Biochemist: A single tryptophan stands out among the arginines and small hydrophobic residues of this site on bacterial holo-[acyl-carrier-protein] synthase.

The target is: MSAGLGIDLVRIERIRRVLDDHPERFRSRVFTPTECRDAADRGAGEVASLAARFAAKEAALKALGTGRGSGIGWKDVEVQRTGSGAPILLLHGAAADRARMLGLSNWRVSLTHDRETAGAVVVANSTGGPA

The starting antibody Fv is: VH: QVQLVQSGAEVKKPGSSVKVSCKASGYTSANLLINWVRQAPGQGLEYLGIILISYGVANYNEKFKGRVTITADKSTSTAYMELSSLRSEDTAVYYCARTDLGPNLRDSLMDVWGQGTMVTVSS VL: DVVMTQSPLSLPVTLGQPASISCRSSQSLDFEFSPIKLYWFQQRPGQSPRRLIYQVSNRDSGVPDRFSGSGSGTDFTLKISRVEAEDVGVYYCMQAFTSQYTFGQGTKLEIK

The predicted pose of the binder on its target:
């Protein structure tokens, strides 16, 4: 399998129902405090923001080549924003270890959503960085 | 209204290679991906891999052990699938199918398909 | 690889009657909080496949409401409440739970 590319799509209403069913557990198990704050800062856009970040985490796990489940936690993949507001992807713990093992670096993420769907594309360089 | 148009049918000898193209026309985004799927005569669907057009980064079905190479030309929104060391069991219709993670799209995973390209491998 | 097994492989149906197609995965497609990545495609004779249902139960635009999808874990079902002549074709389930997408074998629906 080729590593370094992952995609995911999630319905925003699906995330809303998970939040309704598991308001503290979903947030605390899936998102970092920074991610929760960044999403809450979006006000009415909070659920879409969480959905996009969730899709990014799923996409990153796929880019690491079936690394989800045991060994890599949801918070080992973190989406933050630069000062300009652009999303960046940070890997921690077991996710970072797997990326090093696979020779993947220079992670990039693109987030998108409309009223119904959130999506993410995650790309990594397989040779240690772009030229 | 995206359309995927594939290159024409090909007849190939065992041991050679084939390269099929898939051009996306209509509205697309920087997050356009092209999947490749094949279907041997009378058989089901088999996934080959996917490419992100803008970055030219591909993911492959492990079963093909490096025989498949997927590439892209982002200036023409065209993906290519090359299958090498052809065998008679590679005779199939080869389809491309899009996924586009642009704004204002619902779940777009394999939501638009090309017309298919018949590849026949025989001596 | 996740193996997707469909039943039945051949499904003759009388016009106007319901049809039901089963799809079973070799491992659960459930993952904590994650939506289930199970899809249904229709291939009419001589045509390319067409997506019908995404993420278990969501119909694509233009798909009649007589089509419905359901399921979780390892067991999924596509139902057609009243079969019409244009429903003839082969139906495939597919998982995108892993990046190694796999399809079921297909179920050929025919009118008796």
């Amino acid at each position: 399998m080729s590593a370094g590319l992952g995609i995911d799509l999630v319905r925003i209403e699906r995330i809303r129902r998970v939040l309704d069913d598991h308001p503290e557990r979903f947030r605390s198990r899936v998102f970092t405090p920074t991610e929760c704050r960044d999403a809450a800062d979006r006000g009415a856009g909070e659920v879409a923001s969480l959905a996009a970040r969730f899709a990014a985490k799923e996409a990153a796990l796929k880019a690491l080549g079936t690394g989800r489940g045991s060994g890599i936690g949801w918070k080992d993949v973190e989406v933050q924003r630069t000062g300009s507001g652009a999303p960046i992807l940070l890997l921690h713990g077991a996710a970072a270890d797997r990326a090093r093992m696979l020779g993947l670096s220079n992670w990039r993420v693109s987030l998108t959503h409309d009223r119904e769907t959130a999506g993410a594309v995650v790309v990594a360089n397989s040779t240690g960085g772009p030229a | 209204q995206v359309q995927l148009v594939q290159s024409g049918a090909e007849v190939k000898k065992p041991g050679s290679s084939v390269k099929v193209s898939c051009k996306a026309s209509g509205y697309t985004s920087a997050n356009l991906l092209i999947n490749w799927v094949r279907q041997a005569p009378g058989q089901g669907l088999e996934y080959l891999g996917i490419i992100l057009i803008s970055y030219g980064v591909a993911n492959y079905n492990e079963k093909f052990k490096g025989r498949v190479t997927i590439t892209a030309d982002k200036s023409t929104s065209t993906a290519y699938m090359e299958l090498s060391s052809l065998r008679s069991e590679d005779t199939a219709v080869y389809y491309c199918a899009r996924t586009d993670l642009g704004p204002n799209l619902r779940d777009s995973l394999m939501d638009v398909w090309g017309q298919g390209t018949m590849v026949t491998v025989s001596s | 690889d996740v193996v997707m097994t469909q039943s039945p492989l051949s499904l003759p149906v009388t016009l106007g009657q319901p049809a039901s197609i089963s799809c079973r995965s070799s491992q659960s497609l459930d993952f904590e909080f994650s939506p289930i990545k199970l899809y249904w495609f229709q291939q009419r004779p001589g045509q390319s496949p067409r997506r019908l249902i995404y993420q278990v139960s969501n119909r694509d635009s233009g798909v009649p409401d007589r089509f419905s999808g359901s399921g979780s874990g390892t067991d999924f079902t596509l139902k057609i409440s009243r079969v019409e002549a244009e429903d003839v074709g082969v139906y495939y389930c597919m998982q995108a739970f892993t990046s190694q997408y796999t399809f079921g074998q297909g179920t050929k629906l025919e009118i008796k």

Structural biologist: All structures and outcomes here are computed, not measured. H: and L: mark the antibody's heavy and light chains, target residues have no prefix, and numbering runs sequentially along each chain.

Biochemist: The first round is H:Val57Met + H:Leu105Arg. The valine rests on Val123, and the leucine's backbone hydrogen-bonds to Asp114. Does the variant bind less or more avidly than the start?

Structural biologist: Less avidly, by prediction, so the start remains the running best. Methionine reaches Ala3 and Asn125 as well as Val123, and arginine keeps the backbone bond. These contacts don't explain the loss.

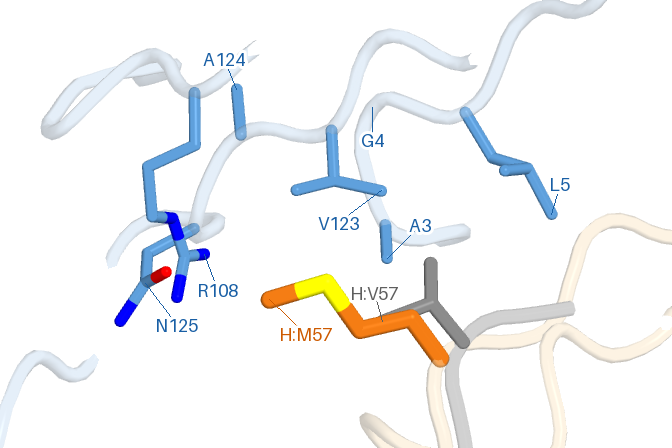
H:Val57Met near Ala3, Val123 and Asn125, with the old side chain gray, the new one orange and target residues blue. Here and below, any dashes link polar atoms that lie close in one sampled model; the text counts only contacts that most of the models share.

Biochemist: In H:Leu33Glu + H:Asp107Arg, the original leucine lies against Leu5 and Ile7, and the aspartate against Leu9. Tighter, looser or the same?

Structural biologist: Far looser in the prediction, with no reliable placement of the antibody. Burying a charge against that hydrophobic strand is a plausible cause, though the arginine may contribute.

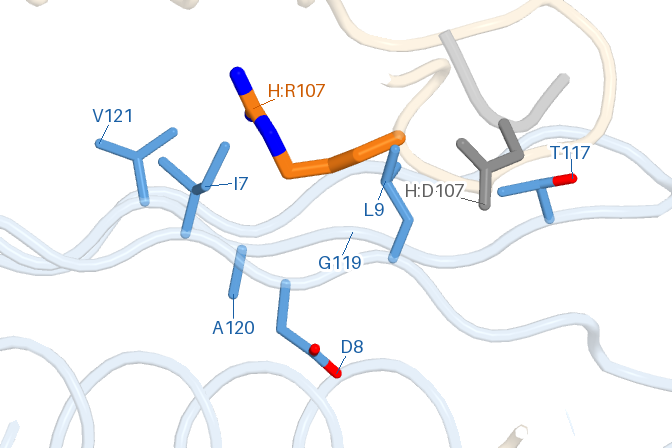
H:Asp107Arg, overlaid on the earlier pose, near Ile7, Asp8 and Leu9.

Biochemist: Take H:Val57Pro + H:Leu101Lys + L:Phe33Leu. The valine touches Val123; the leucine covers Ile7, Leu9, Ala120 and Val121; the phenylalanine nestles among Val18, His22, Arg25, Phe26, Val30 and Phe54. Is this an improvement?

Structural biologist: No, a large predicted step backward, again without a trustworthy pose. Lysine may bring charge into a greasy patch, leucine may underfill the helical pocket, and proline may distort its loop. Their effects can't be separated.

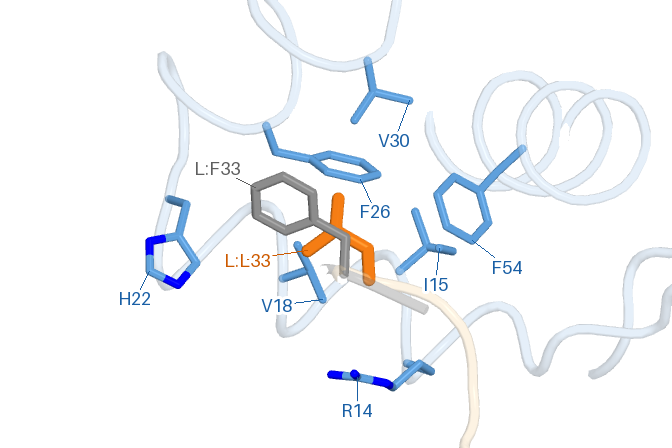
L:Phe33Leu, overlaid on the earlier pose, among Val18, Phe26, Val30 and Phe54.

Biochemist: H:Thr99Val + L:Asn58Tyr replaces a threonine touching Ile7 and an asparagine hydrogen-bonded to Arg11. Does it bind more tightly?

Structural biologist: Yes, more tightly as modelled, and it becomes the running best. Valine stays on Ile7, tyrosine lies against Arg11, and H:Leu105 gains Thr112. A methyl probably suits Ile7 better than a hydroxyl, and aromatic rings pair well with arginine, so either could be responsible.

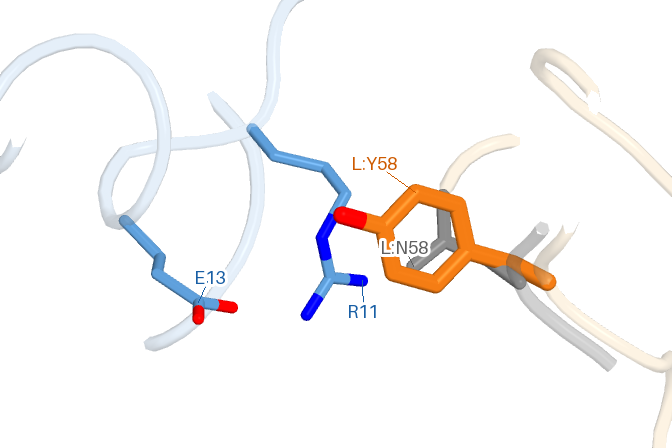
L:Asn58Tyr beside Arg11 and Glu13.

Biochemist: Next is H:Tyr55Glu + H:Val99Ile + L:Tyr58Asn. H:Tyr55 leans on Arg108 and Val123, the valine on Ile7, and L:Tyr58 on Arg11. How does binding change?

Structural biologist: Predicted binding stays about as it is, so nothing is kept. Glutamate forms a salt bridge with Arg108 and isoleucine still meets Ile7, but asparagine only grazes Arg11. A gain at one arginine may cancel a loss at the other.

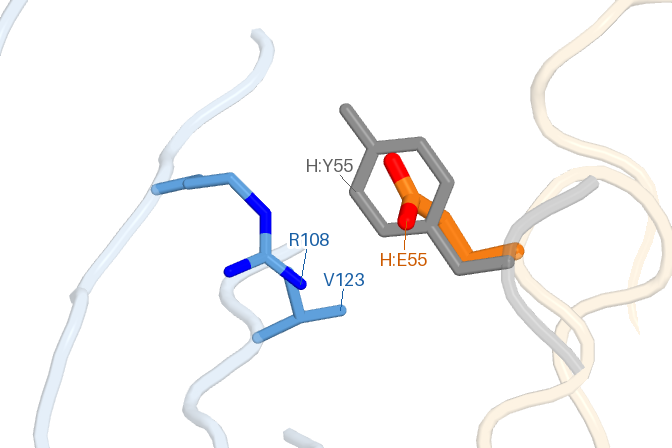
H:Tyr55Glu beside Arg108 and Val123.

Biochemist: H:Tyr55Glu + L:Asp60Ser changes that same tyrosine on Arg108 and Val123, plus an aspartate with no lasting target contact. A help, a hindrance or neither?

Structural biologist: A help, the predictions say, and both replacements carry forward. Glutamate again pairs with Arg108, this time with L:Tyr58 in place, while serine stays off the target. The salt bridge is the likelier cause, although an indirect effect of serine remains possible.

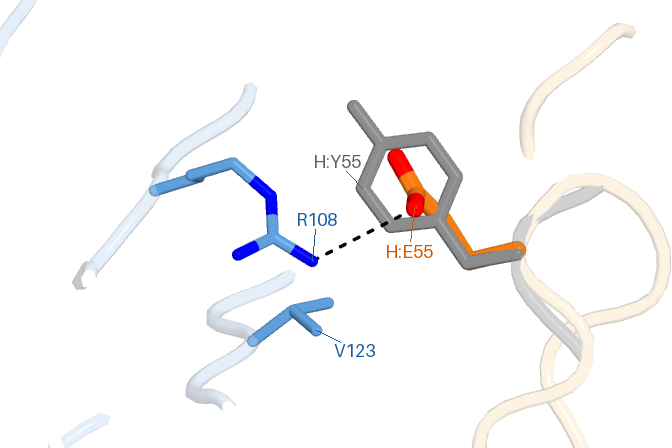
H:Tyr55Glu with Arg108 and Val123 alongside.

Biochemist: In H:Ile50Met + H:Ile51Met, both isoleucines brush Leu5, and the first also brushes Ile7. Does it bind less or more avidly than the running best?

Structural biologist: Less avidly, as computed. H:Met50 settles on Leu5 and H:Met51 makes no stable contact, while the Arg108 salt bridge and the hydrogen bond from H:Asn31 to Ser110 disappear. The methionines may shift the neighbouring loops.

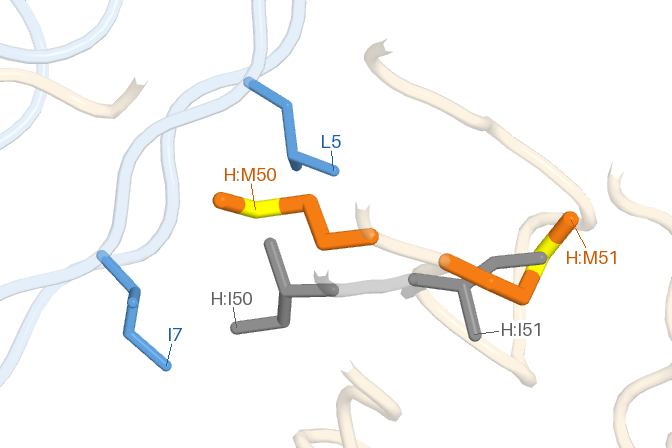
H:Ile50Met + H:Ile51Met near Leu5 and Ile7.

Biochemist: H:Val57Ile + H:Val99Thr changes one valine now touching Ala3 and Val123, and another on Ile7. Tighter, looser or the same?

Structural biologist: About the same by prediction, and neither is adopted. Isoleucine holds Val123 and threonine holds Ile7. Unless these offset each other, the earlier gain probably owes more to L:Tyr58 than to H:Val99.

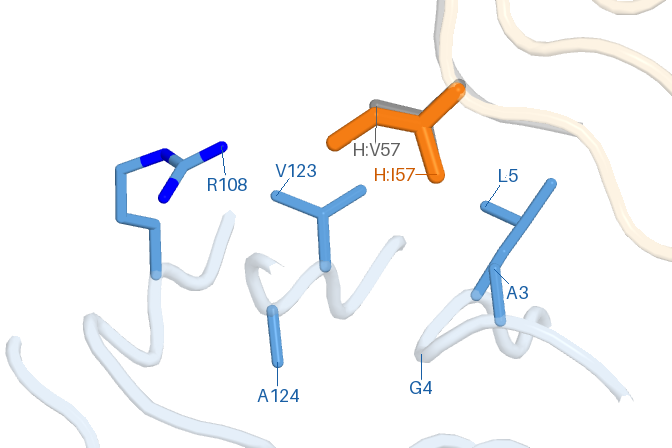
H:Val57Ile near Ala3, Leu5 and Val123.

Biochemist: What about H:Leu33Phe + L:Tyr58Ala, where the leucine sits on Leu5 and Ile7 and the tyrosine on Arg11? An improvement?

Structural biologist: No, a big step backward in predicted binding. Phenylalanine adds Val121, but alanine scarcely reaches Arg11, and hydrogen bonds to Ser110, Trp74 and Arg14 vanish elsewhere. Losing the tyrosine probably costs something, and the bulkier phenylalanine may unseat its neighbours.

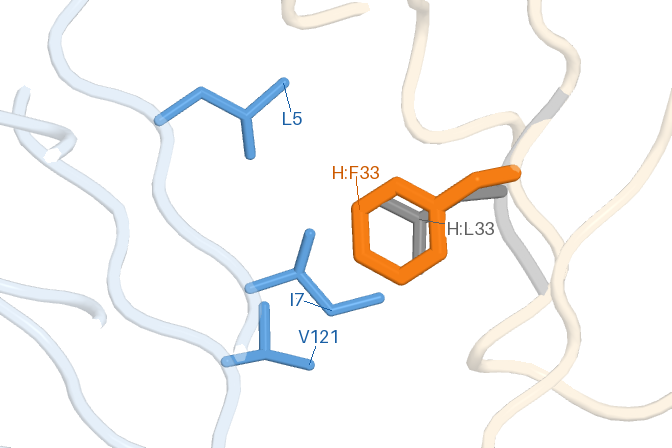
H:Leu33Phe against Leu5, Ile7 and Val121.

Biochemist: Now L:Phe31Tyr + L:Lys37Trp. The phenylalanine contacts Arg68 and that tryptophan, Trp74; the lysine bridges to Asp8 and bonds to the Leu9 backbone. Does this bind more tightly?

Structural biologist: No, less tightly in the model. Tyrosine keeps both partners, while L:Trp37 hydrogen-bonds to Asp8 and lies along Asp8 and Leu9. Its large ring may fit this polar spot poorly, but the added hydroxyl could also matter.

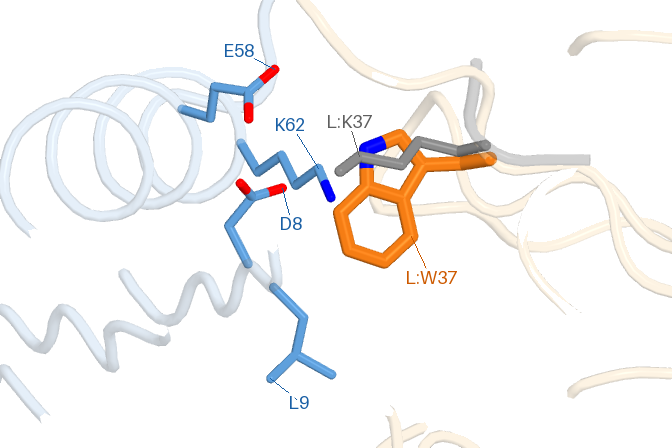
L:Lys37Trp among Asp8, Leu9, Glu58 and Lys62.

Biochemist: In H:Arg106Leu + H:Met110Phe, the arginine only skims Leu9, Asp114 and Thr117, and the methionine has no persistent contact. What happens to binding?

Structural biologist: It is expected to stay much as it is, so the running best stands. Leucine meets Glu116 and Thr117, and phenylalanine stays off the target. Hydrophobic contact with such polar partners may be worth little.

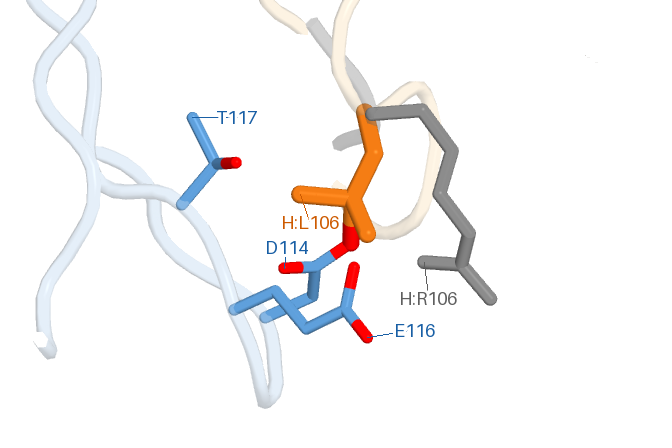
H:Arg106Leu near Asp114, Glu116 and Thr117.

Biochemist: This round is H:Val57Ile + H:Arg106Gly + H:Asp107Asn. The valine touches Ala3 and Val123, the arginine skims those same three residues, and the aspartate rests on Leu9. Help, hindrance or neither?

Structural biologist: A predicted help, and all three join the running best. Isoleucine keeps Val123, glycine's backbone bonds to Asp114, and asparagine stays on Leu9. The light chain also gains contacts with Arg25 and Arg68. Glycine may let the loop approach Asp114, and a neutral amide may suit Leu9 better than a charge, but neither is tested alone.

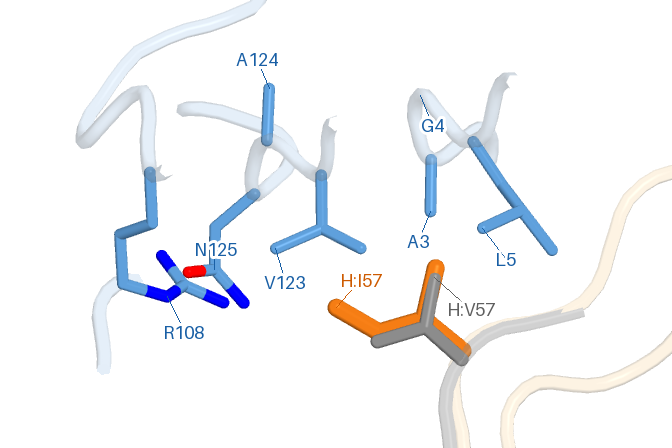
H:Val57Ile near Ala3, Val123 and Asn125.

Biochemist: Consider H:Val99Tyr + H:Gly102Ser + L:Lys37Asn. The valine meets Ile7, the glycine grazes Thr112, and the lysine bridges to Asp8 and Glu58, close to Lys62. Does it bind less or more avidly?

Structural biologist: Less avidly, by computation. Tyrosine spans Ile7 and Leu9, serine still grazes Thr112, and asparagine hardly reaches Asp8. H:Leu52 and H:Ile57 lose Val121 and Val123, so the tyrosine may wedge the heavy chain away. What the lost salt bridges cost is unclear.

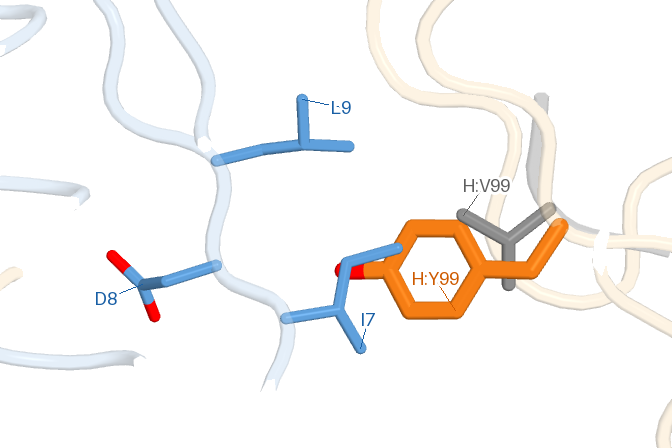
H:Val99Tyr beside Ile7, Asp8 and Leu9.

Biochemist: L:Glu32Met + L:Gln55Tyr replaces a glutamate paired with Arg25 and Arg29, and a glutamine bonded to the Leu9 backbone. Your verdict: tighter, looser or the same?

Structural biologist: Looser, as predicted. Tyrosine preserves the backbone bond and adds packing against Leu9 and Arg11, but methionine merely brushes Phe54 and Trp74. Giving up two salt bridges is the likeliest cost.

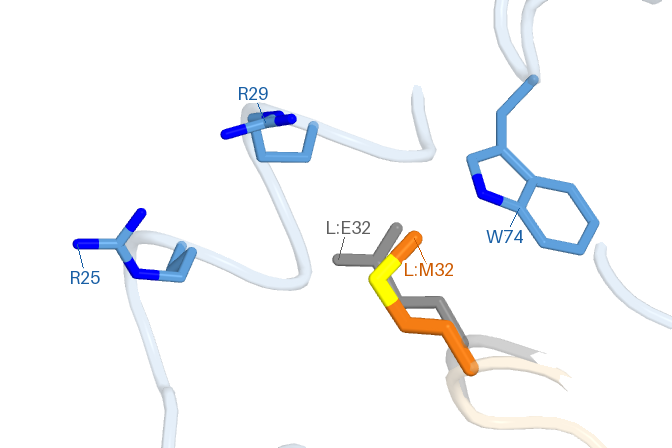
L:Glu32Met near Arg25, Arg29 and Trp74.

Biochemist: Then H:Leu105Phe + L:Phe31Leu + L:Lys37Glu. The leucine covers Leu9, Thr112 and Thr117 and bonds to Asp114, the phenylalanine touches Arg68 and Trp74, and the lysine pairs with Asp8 and Glu58. Is it an improvement?

Structural biologist: No, it's on par in the predictions, and isn't kept. H:Phe105 only grazes Asp114, L:Leu31 retains just Arg68, and glutamate sits near the like-charged Asp8. H:Asn104 picks up a backbone bond to Asp114, but the contacts don't really explain this tolerance. The lysine's salt bridges seem dispensable, at least in this combination.

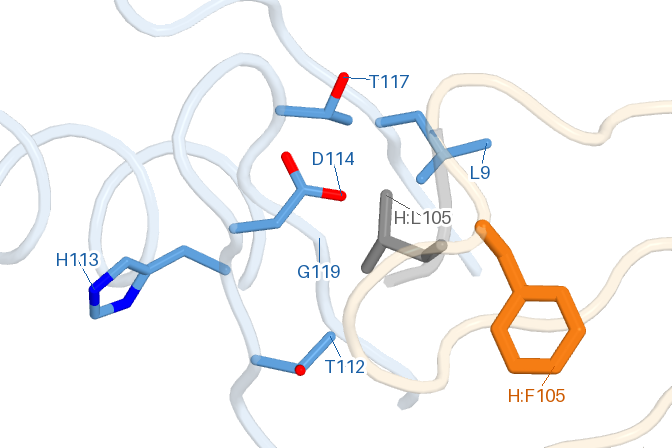
H:Leu105Phe near Leu9, Thr112, Asp114 and Thr117.

Biochemist: In H:Ile57Tyr + H:Ala58Met, the isoleucine sits on Val123, and the alanine lightly touches Ala3 and Leu5. Does it bind more tightly?

Structural biologist: No, about as tightly in the model, so it isn't adopted. Tyrosine hydrogen-bonds to Arg108 and Asn125 and lies along Val123 through Asn125, while methionine stays marginal. H:Leu52 loses Val121 and H:Asn59 loses Leu5, perhaps cancelling the gains.

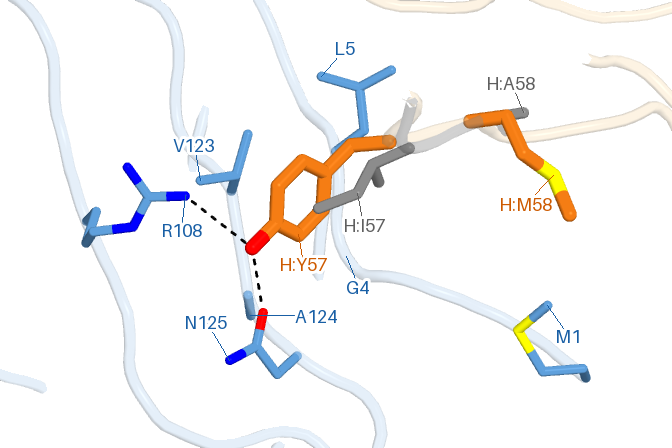
H:Ile57Tyr + H:Ala58Met near Leu5, Arg108, Val123 and Asn125.

Biochemist: Which design is best overall?

Structural biologist: The one carrying H:Tyr55Glu + H:Val57Ile + H:Thr99Val + H:Arg106Gly + H:Asp107Asn + L:Asn58Tyr + L:Asp60Ser. It is predicted to bind far better than the start, with a confidently modelled interface.

Its sequence is: VH: QVQLVQSGAEVKKPGSSVKVSCKASGYTSANLLINWVRQAPGQGLEYLGIILISEGIANYNEKFKGRVTITADKSTSTAYMELSSLRSEDTAVYYCARVDLGPNLGNSLMDVWGQGTMVTVSS VL: DVVMTQSPLSLPVTLGQPASISCRSSQSLDFEFSPIKLYWFQQRPGQSPRRLIYQVSYRSSGVPDRFSGSGSGTDFTLKISRVEAEDVGVYYCMQAFTSQYTFGQGTKLEIK

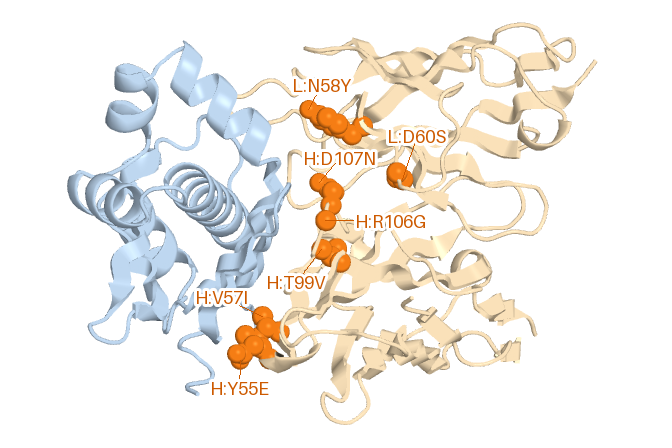
The whole final complex, with the target pale blue, the antibody pale orange and side chains differing from the start as orange spheres.

Biochemist: So what does this target want from a binder?

Structural biologist: The predictions favor medium-sized aliphatic side chains at H:33, H:99 and H:101 over the strand residues Leu5, Ile7, Leu9 and Val121. Nearby, H:57 accepts valine, isoleucine or tyrosine against Val123. On the helices, they favor keeping L:Phe33 in its hydrophobic pocket.

The surrounding arginines appear to want partners: glutamate at H:55 for Arg108, glutamate at L:32 for Arg25 and Arg29, and tyrosine at L:58 for Arg11. Glycine at H:106 with asparagine at H:107 is favored beside Asp114 and Leu9.

The predictions argue against charges at H:33 or H:101, large rings at H:33 or H:99, paired methionines at H:50 and H:51, and stripping those arginines of their partners. Extra contacts alone promise nothing, and since every round combines replacements, each single-position preference remains an inference.